The target is a bacterial 3-dehydroquinate dehydratase: MSTKNKILILNGPNLNLLGKREPTIYGSQDFESYFEEIKQKYEEVAELYYFQSNIEGEMIDKIHEIGFDFDGIVLNAGAYTHTSIAIADALAAVTTPTIEVHISNVHKREAFRHKSYLSANCVGVMAGFGLYGYQMAIDFLLQQQ

The starting design is a 67-residue minibinder: HRRRLDLDVIEIIVADGGFELRARRPLDPRFIEAFARLAQRAVAGEPERVRAELRALLERYRAELRR

The site combines a target strand (Gly124 to Ala127), the following loop with Phe129, and a helix carrying Tyr132, Met136 and Phe140. The binder's third strand pairs with the target strand through backbone hydrogen bonds, while its first helix lies against the target helix. All structures and binding changes here are computed, and none is measured in the lab. Each variant is made from the best design so far, called the template, and compared with it.

Gln40, in the binder's first helix, hydrogen-bonds to the backbone of target Met136. What does Gln40 to Tyr do to target engagement?

Result: Engagement is predicted to weaken. The tyrosine meets target Phe140 and hydrogen-bonds to Gln143, but gives up the link to Met136, which may matter more. The template stands.

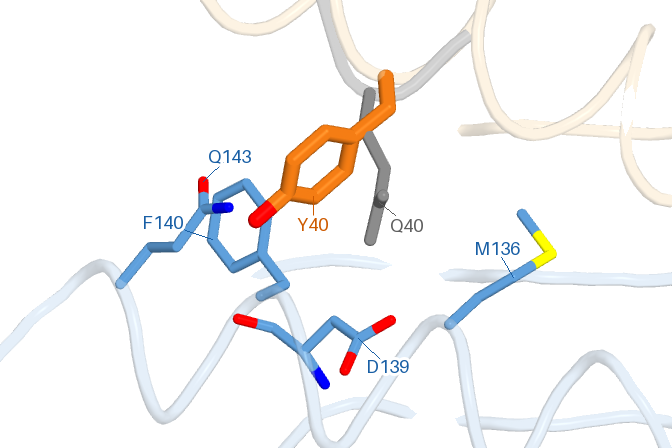
Gln40 to Tyr, with the old side chain gray, the new one orange, and target Met136, Asp139, Phe140 and Gln143 blue. Throughout, dashed lines are the polar contacts of just the one model drawn; some don't hold up in repeat predictions, and the text doesn't count them.

Earlier in that helix, binder Ile32 rests against target Tyr132. Does Ile32 to Arg bring stronger binding?

Result: No, predicted binding is far weaker. The binder finds no reliable placement, so there are no new contacts to read. A charged side chain probably suits this aromatic patch poorly.

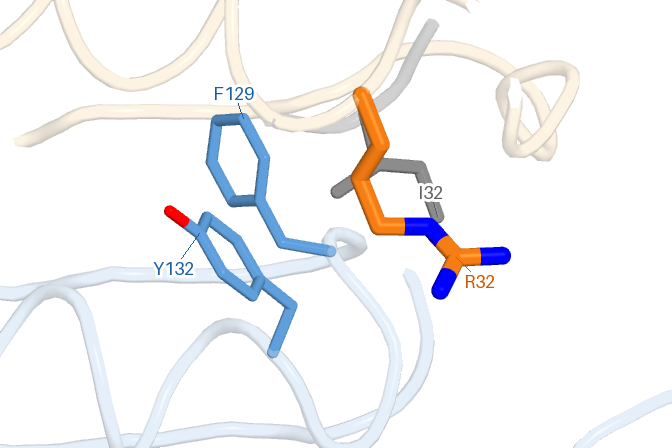
Ile32 to Arg beside target Phe129 and Tyr132.

Gly18, in the binder's pairing strand, only grazes target Val123. Would Gly18 to Ile hurt binding?

Result: Yes, modelled binding suffers badly, and no convincing complex emerges. The position may need glycine's backbone freedom, or may lack room for a branched side chain.

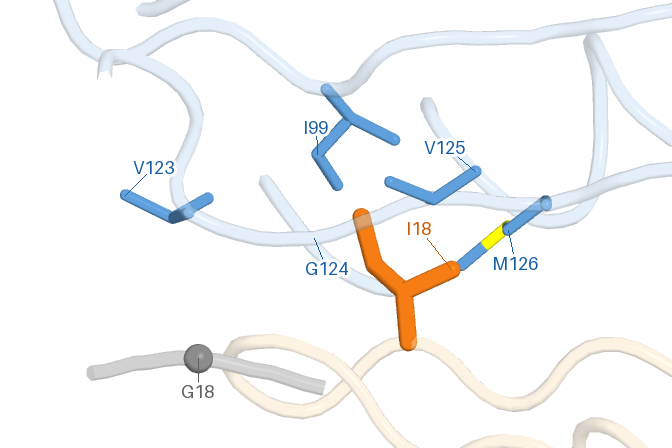
Gly18 to Ile, laid onto the template's pose, near target Val123, Gly124 and Val125.

Ala36, in the binder's helix, nestles against target Tyr132 and Met136. Does the Ala36 to Glu variant show enhanced affinity?

Result: No, expected affinity is greatly diminished, and the binder's position becomes uncertain. Burying a larger, charged group among these target side chains is likely to be costly.

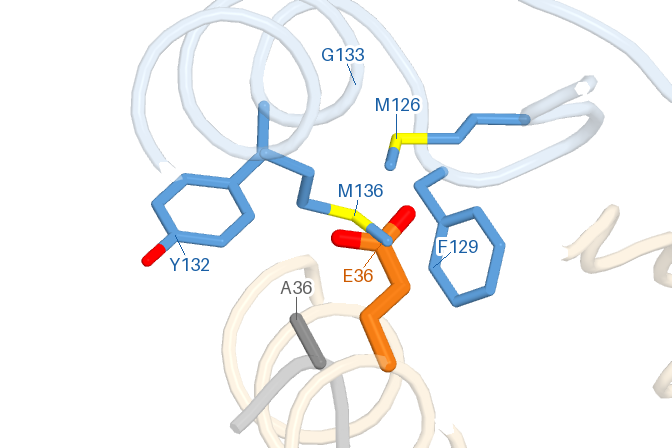
Ala36 to Glu, laid onto the template's pose, near target Phe129, Tyr132 and Met136.

Binder Leu21 pairs its backbone with target Val125 and Ala127, and its side chain touches Met126 and Phe129. What follows from Leu21 to Val?

Result: Stronger engagement is predicted, and this variant becomes the template. Valine keeps the backbone bonds and the contact with target Phe129, while losing Met126. Beta-branched residues favor strands, so it may steady the pairing.

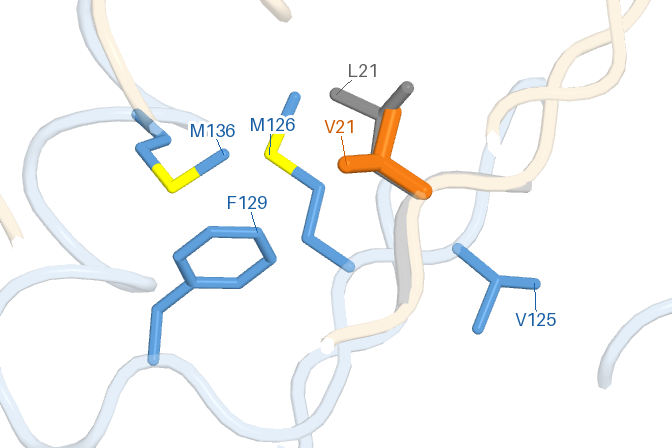
Leu21 to Val among target Val125, Met126, Phe129 and Met136.

Further along the strand, the backbone of binder Ala23 bonds to target Asn105 and Ala127, and the residue lies against Gly128 and Phe129. Does Ala23 to Leu strengthen binding?

Result: Yes, computed binding is stronger, and Leu23 is carried forward. The bond to target Asn105 goes, but the other partners remain. Target Phe129 also trades contact with binder Leu27 for binder Ala36. The larger nonpolar side chain may cover the target loop better.

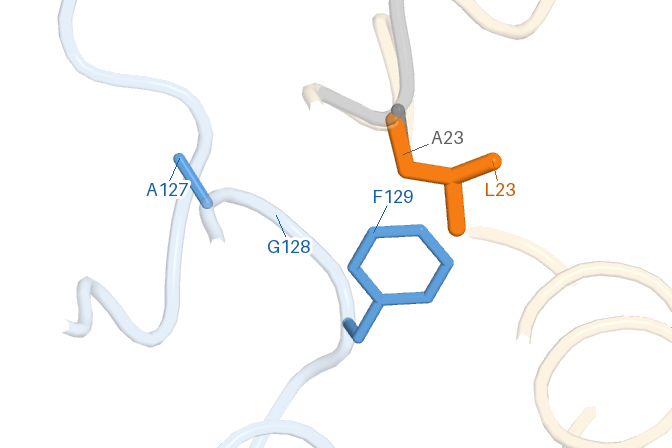
Ala23 to Leu beside target Ala127, Gly128 and Phe129.

Ile10, in the binder's second strand, now just brushes target Phe129. Is Ile10 to Val harmful to binding?

Result: Yes, predicted binding falls sharply. Valine makes no consistent contact with the target. So small a contact loss hardly explains the drop; isoleucine may instead be supporting the binder's own fold.

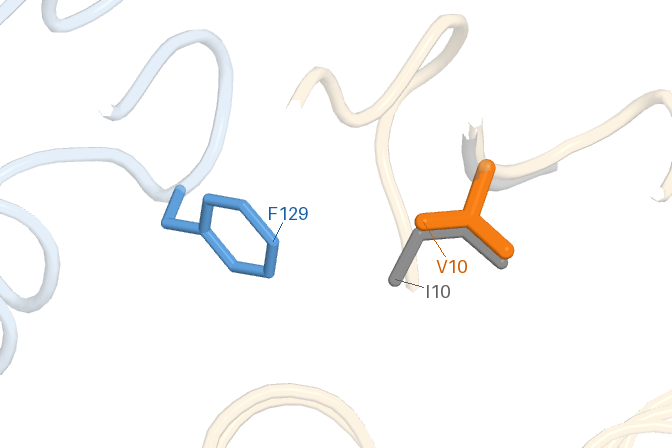
Ile10 to Val near target Phe129.

In the current template, helix residue Ile32 leans on target Phe129. Does Ile32 to Trp enhance affinity?

Result: No, modelled affinity is much lower. Tryptophan reaches target Phe129, Gly130 and Tyr132, and new contacts appear elsewhere, so the contacts alone do not explain the loss. Its bulk may disturb how the helix sits.

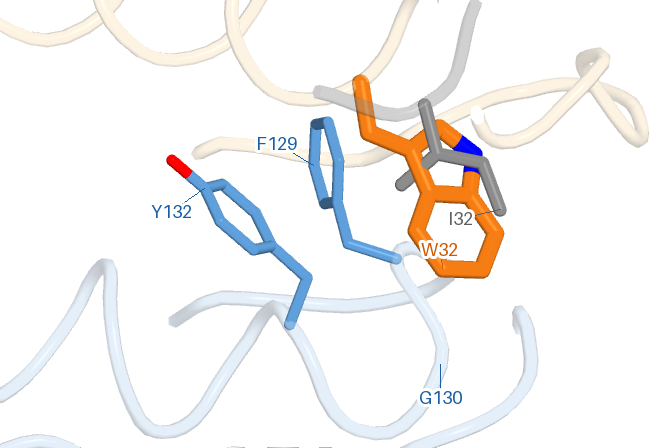
Ile32 to Trp beside target Phe129, Gly130 and Tyr132.

Ala44, far along the binder's helix, makes only glancing contact with target Gln143. How does Ala44 to Phe affect engagement?

Result: Predicted engagement is about the same, so the template keeps alanine. The ring lies against target Phe140, Gln143 and Gln144, but covering this partly polar rim seems to add little.

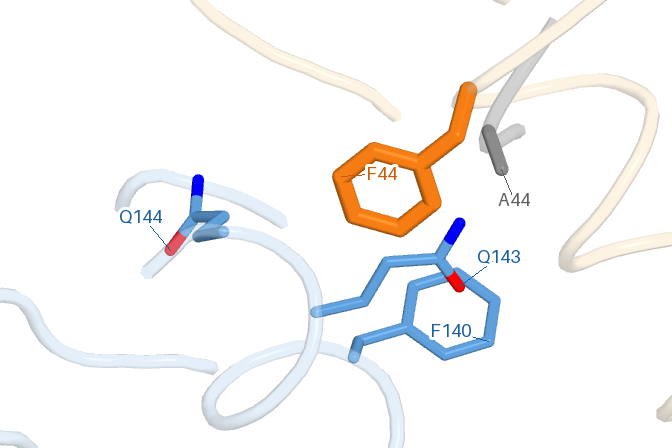
Ala44 to Phe near target Phe140, Gln143 and Gln144.

Binder Gln40 now touches target Met136 and hydrogen-bonds to Asp139. Does Gln40 to Leu give stronger binding than the template?

Result: Yes, binding is predicted to strengthen, and Leu40 joins the template. Leucine drops the hydrogen bond and settles against target Met136 and Phe140, while binder Val21 also reaches Met136. A nonpolar side chain probably matches this greasy helix face better than an amide does.

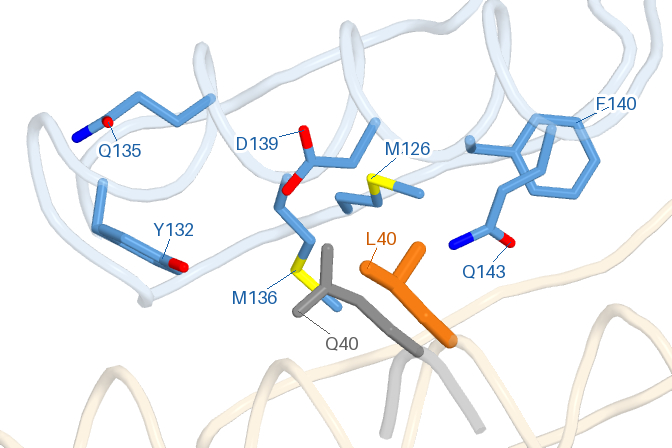
Gln40 to Leu among target Met136, Asp139, Phe140 and Gln143.

Binder Phe19 pairs with the backbone of target Val123 and Val125, and sits among Ile99, Val123, Gly124, Met126 and Phe140. Would Phe19 to Tyr cost any binding?

Result: Yes, computed binding suffers greatly. The pairing and most contacts survive, but target Ile99 is lost. The added hydroxyl is plausibly unwelcome in a nonpolar pocket, where it would shed water without gaining a partner.

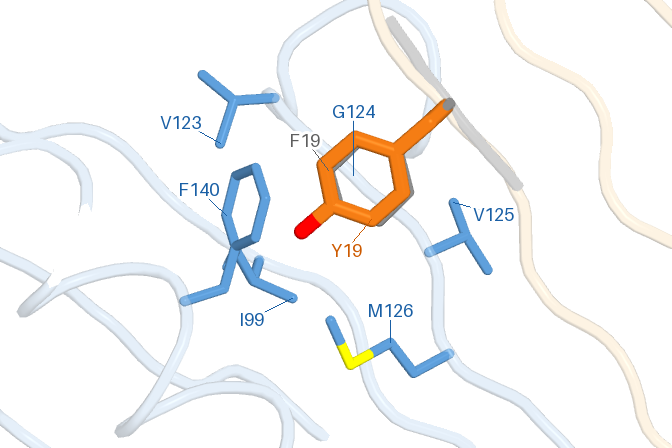
Phe19 to Tyr among target Ile99, Val123, Met126 and Phe140.

Ala39, in the binder's helix, scarcely reaches target Met136. Does the Ala39 to Ile variant have higher affinity?

Result: No, expected affinity is diminished. Isoleucine engages target Phe129 and Met136, but binder Val21 loses Met136, and binder Ile32 and Ala36 lose Phe129. The extra bulk appears to displace its neighbors.

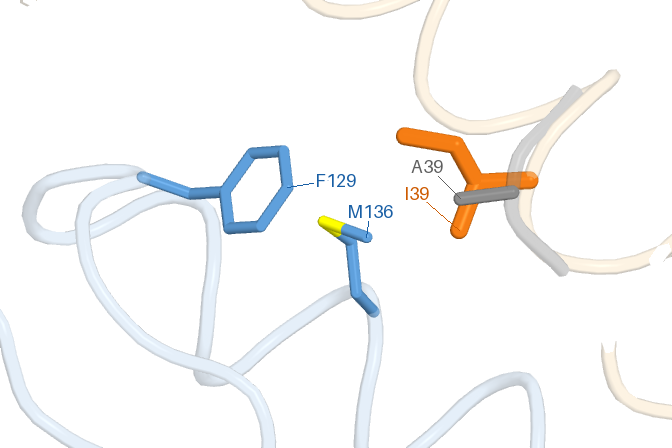
Ala39 to Ile beside target Phe129 and Met136.

Back on the strand, binder Phe19 still fills the pocket lined by target Ile99, Val123, Gly124, Met126 and Phe140. What is the consequence of Phe19 to His?

Result: Far weaker engagement is predicted. The backbone bonds hold, but histidine packs only against target Phe140. A smaller, more polar ring probably leaves the pocket poorly filled.

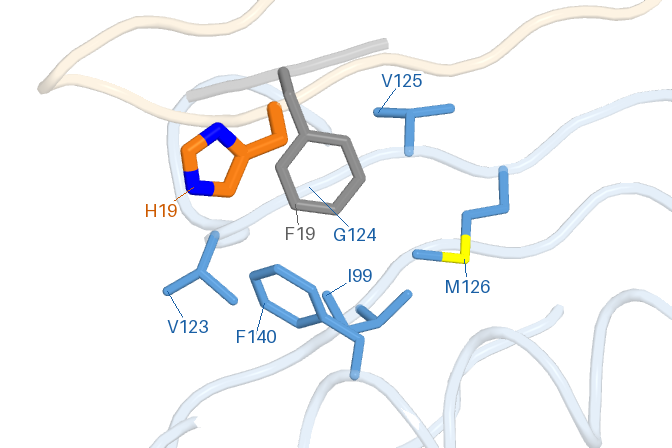
Phe19 to His among target Ile99, Val123, Met126 and Phe140.

Leu40, in the binder's helix, bridges target Met136 and Phe140. Does Leu40 to Tyr make binding stronger?

Result: No, modelled binding weakens greatly. Tyrosine touches target Asp139, Phe140 and Gln143 but leaves Met136. Binder Phe19 also loses target Ile99, and binder Val21 loses target Met136. As with the earlier tyrosine here, the ring seems too large to settle against the methionine.

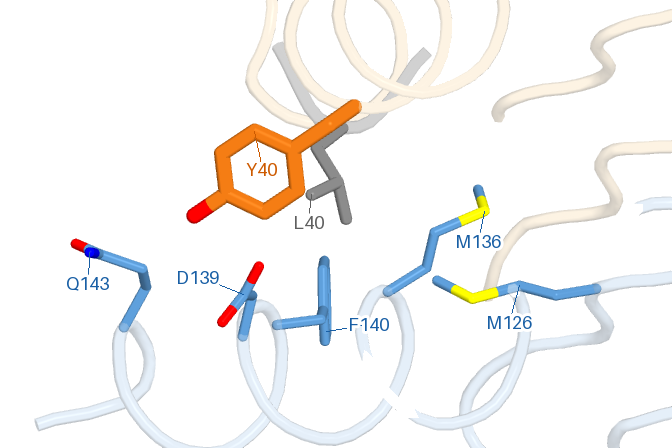
Leu40 to Tyr beside target Met136, Asp139, Phe140 and Gln143.

Binder Ala36 is now surrounded by target Phe129, Tyr132 and Met136. Does Ala36 to Leu damage binding?

Result: Yes, the predicted loss is large. Leucine keeps the same partners, but binder Ile32 loses target Phe129 as binder Ile10 gains it. Together with the glutamate result, this suggests a space too tight for a larger residue, even a nonpolar one.

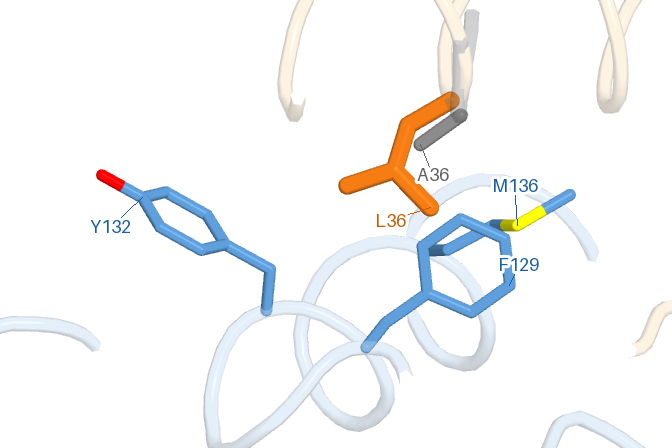
Ala36 to Leu among target Phe129, Tyr132 and Met136.

Binder Ala39 remains at the fringe of target Met136. Is affinity enhanced by Ala39 to Asn?

Result: No, computed affinity drops steeply, with no dependable bound arrangement. Asparagine is polar and a poor helix former, which may be why it fares even worse than isoleucine.

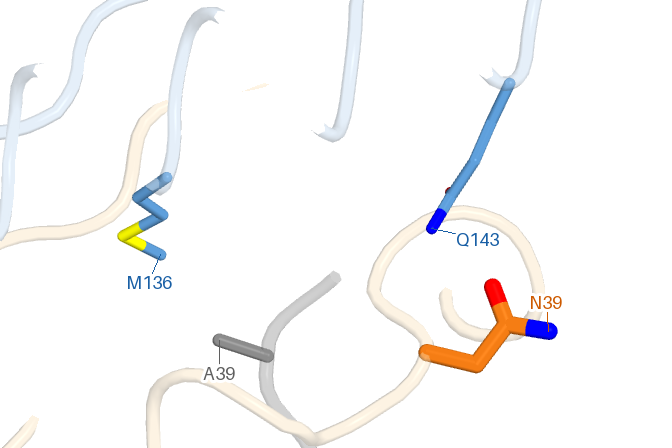
Ala39 to Asn, laid onto the template's pose, near target Met136 and Gln143.

Binder Leu23 pairs with the backbone of target Ala127 and covers Gly128 and Phe129. What should we expect from Leu23 to Gln?

Result: Predicted engagement is much weaker. The residue adds hydrogen bonds to target Asn105 and the Gly128 backbone but loses Phe129, and binder Val21 loses target Met136. The polar bonds apparently cannot replace nonpolar packing.

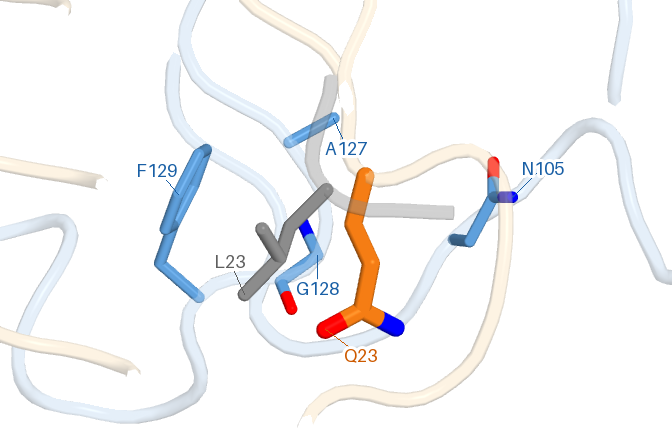
Leu23 to Gln beside target Asn105, Ala127, Gly128 and Phe129.

Arg22, on the binder's pairing strand, lies against target His107. Does Arg22 to Tyr lead to stronger binding?

Result: No, modelled binding roughly matches the template, which keeps arginine. Tyrosine touches target Ala127 instead of His107, apparently an even trade.

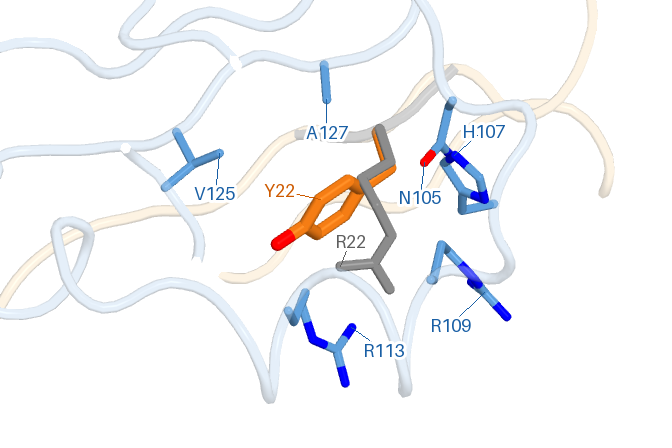
Arg22 to Tyr near target Asn105, His107, Val125 and Ala127.

The best design carries the replacements Leu21 to Val, Ala23 to Leu and Gln40 to Leu. It has a confidently modelled interface and is predicted to bind far better than the start.

Its sequence is: HRRRLDLDVIEIIVADGGFEVRLRRPLDPRFIEAFARLALRAVAGEPERVRAELRALLERYRAELRR

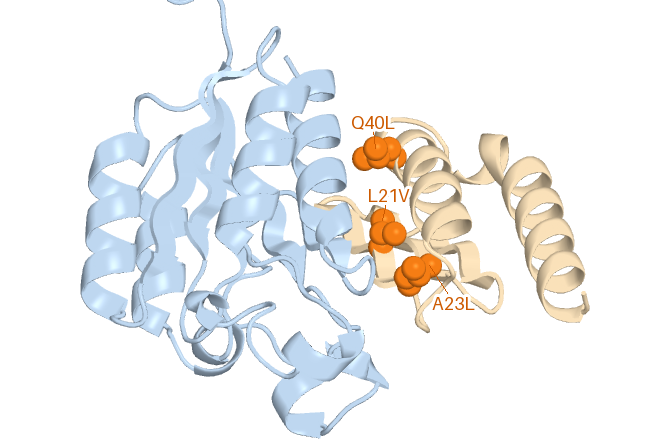
The final complex, with the target pale blue, the binder pale orange, and side chains that differ from the start as orange spheres.

The predictions favor a binder that pairs a strand with target Val123, Val125 and Ala127 and backs it with well-fitted nonpolar side chains. On that binder strand, they prefer phenylalanine at 19 for the pocket beside target Ile99, valine at 21, and leucine at 23 over target Phe129. On the binder helix, they prefer isoleucine at 32 against target Phe129 and Tyr132, a small alanine at 36, and leucine at 40 across target Met136 and Phe140.

Binder Ile10, Gly18 and Ala39 are best left alone despite their slight contact, while positions 22 and 44 accept the aromatic replacements tried without clear gain. The predictions argue against charged or polar groups in the nonpolar center and against extra bulk where the helices meet, even when those changes add contacts.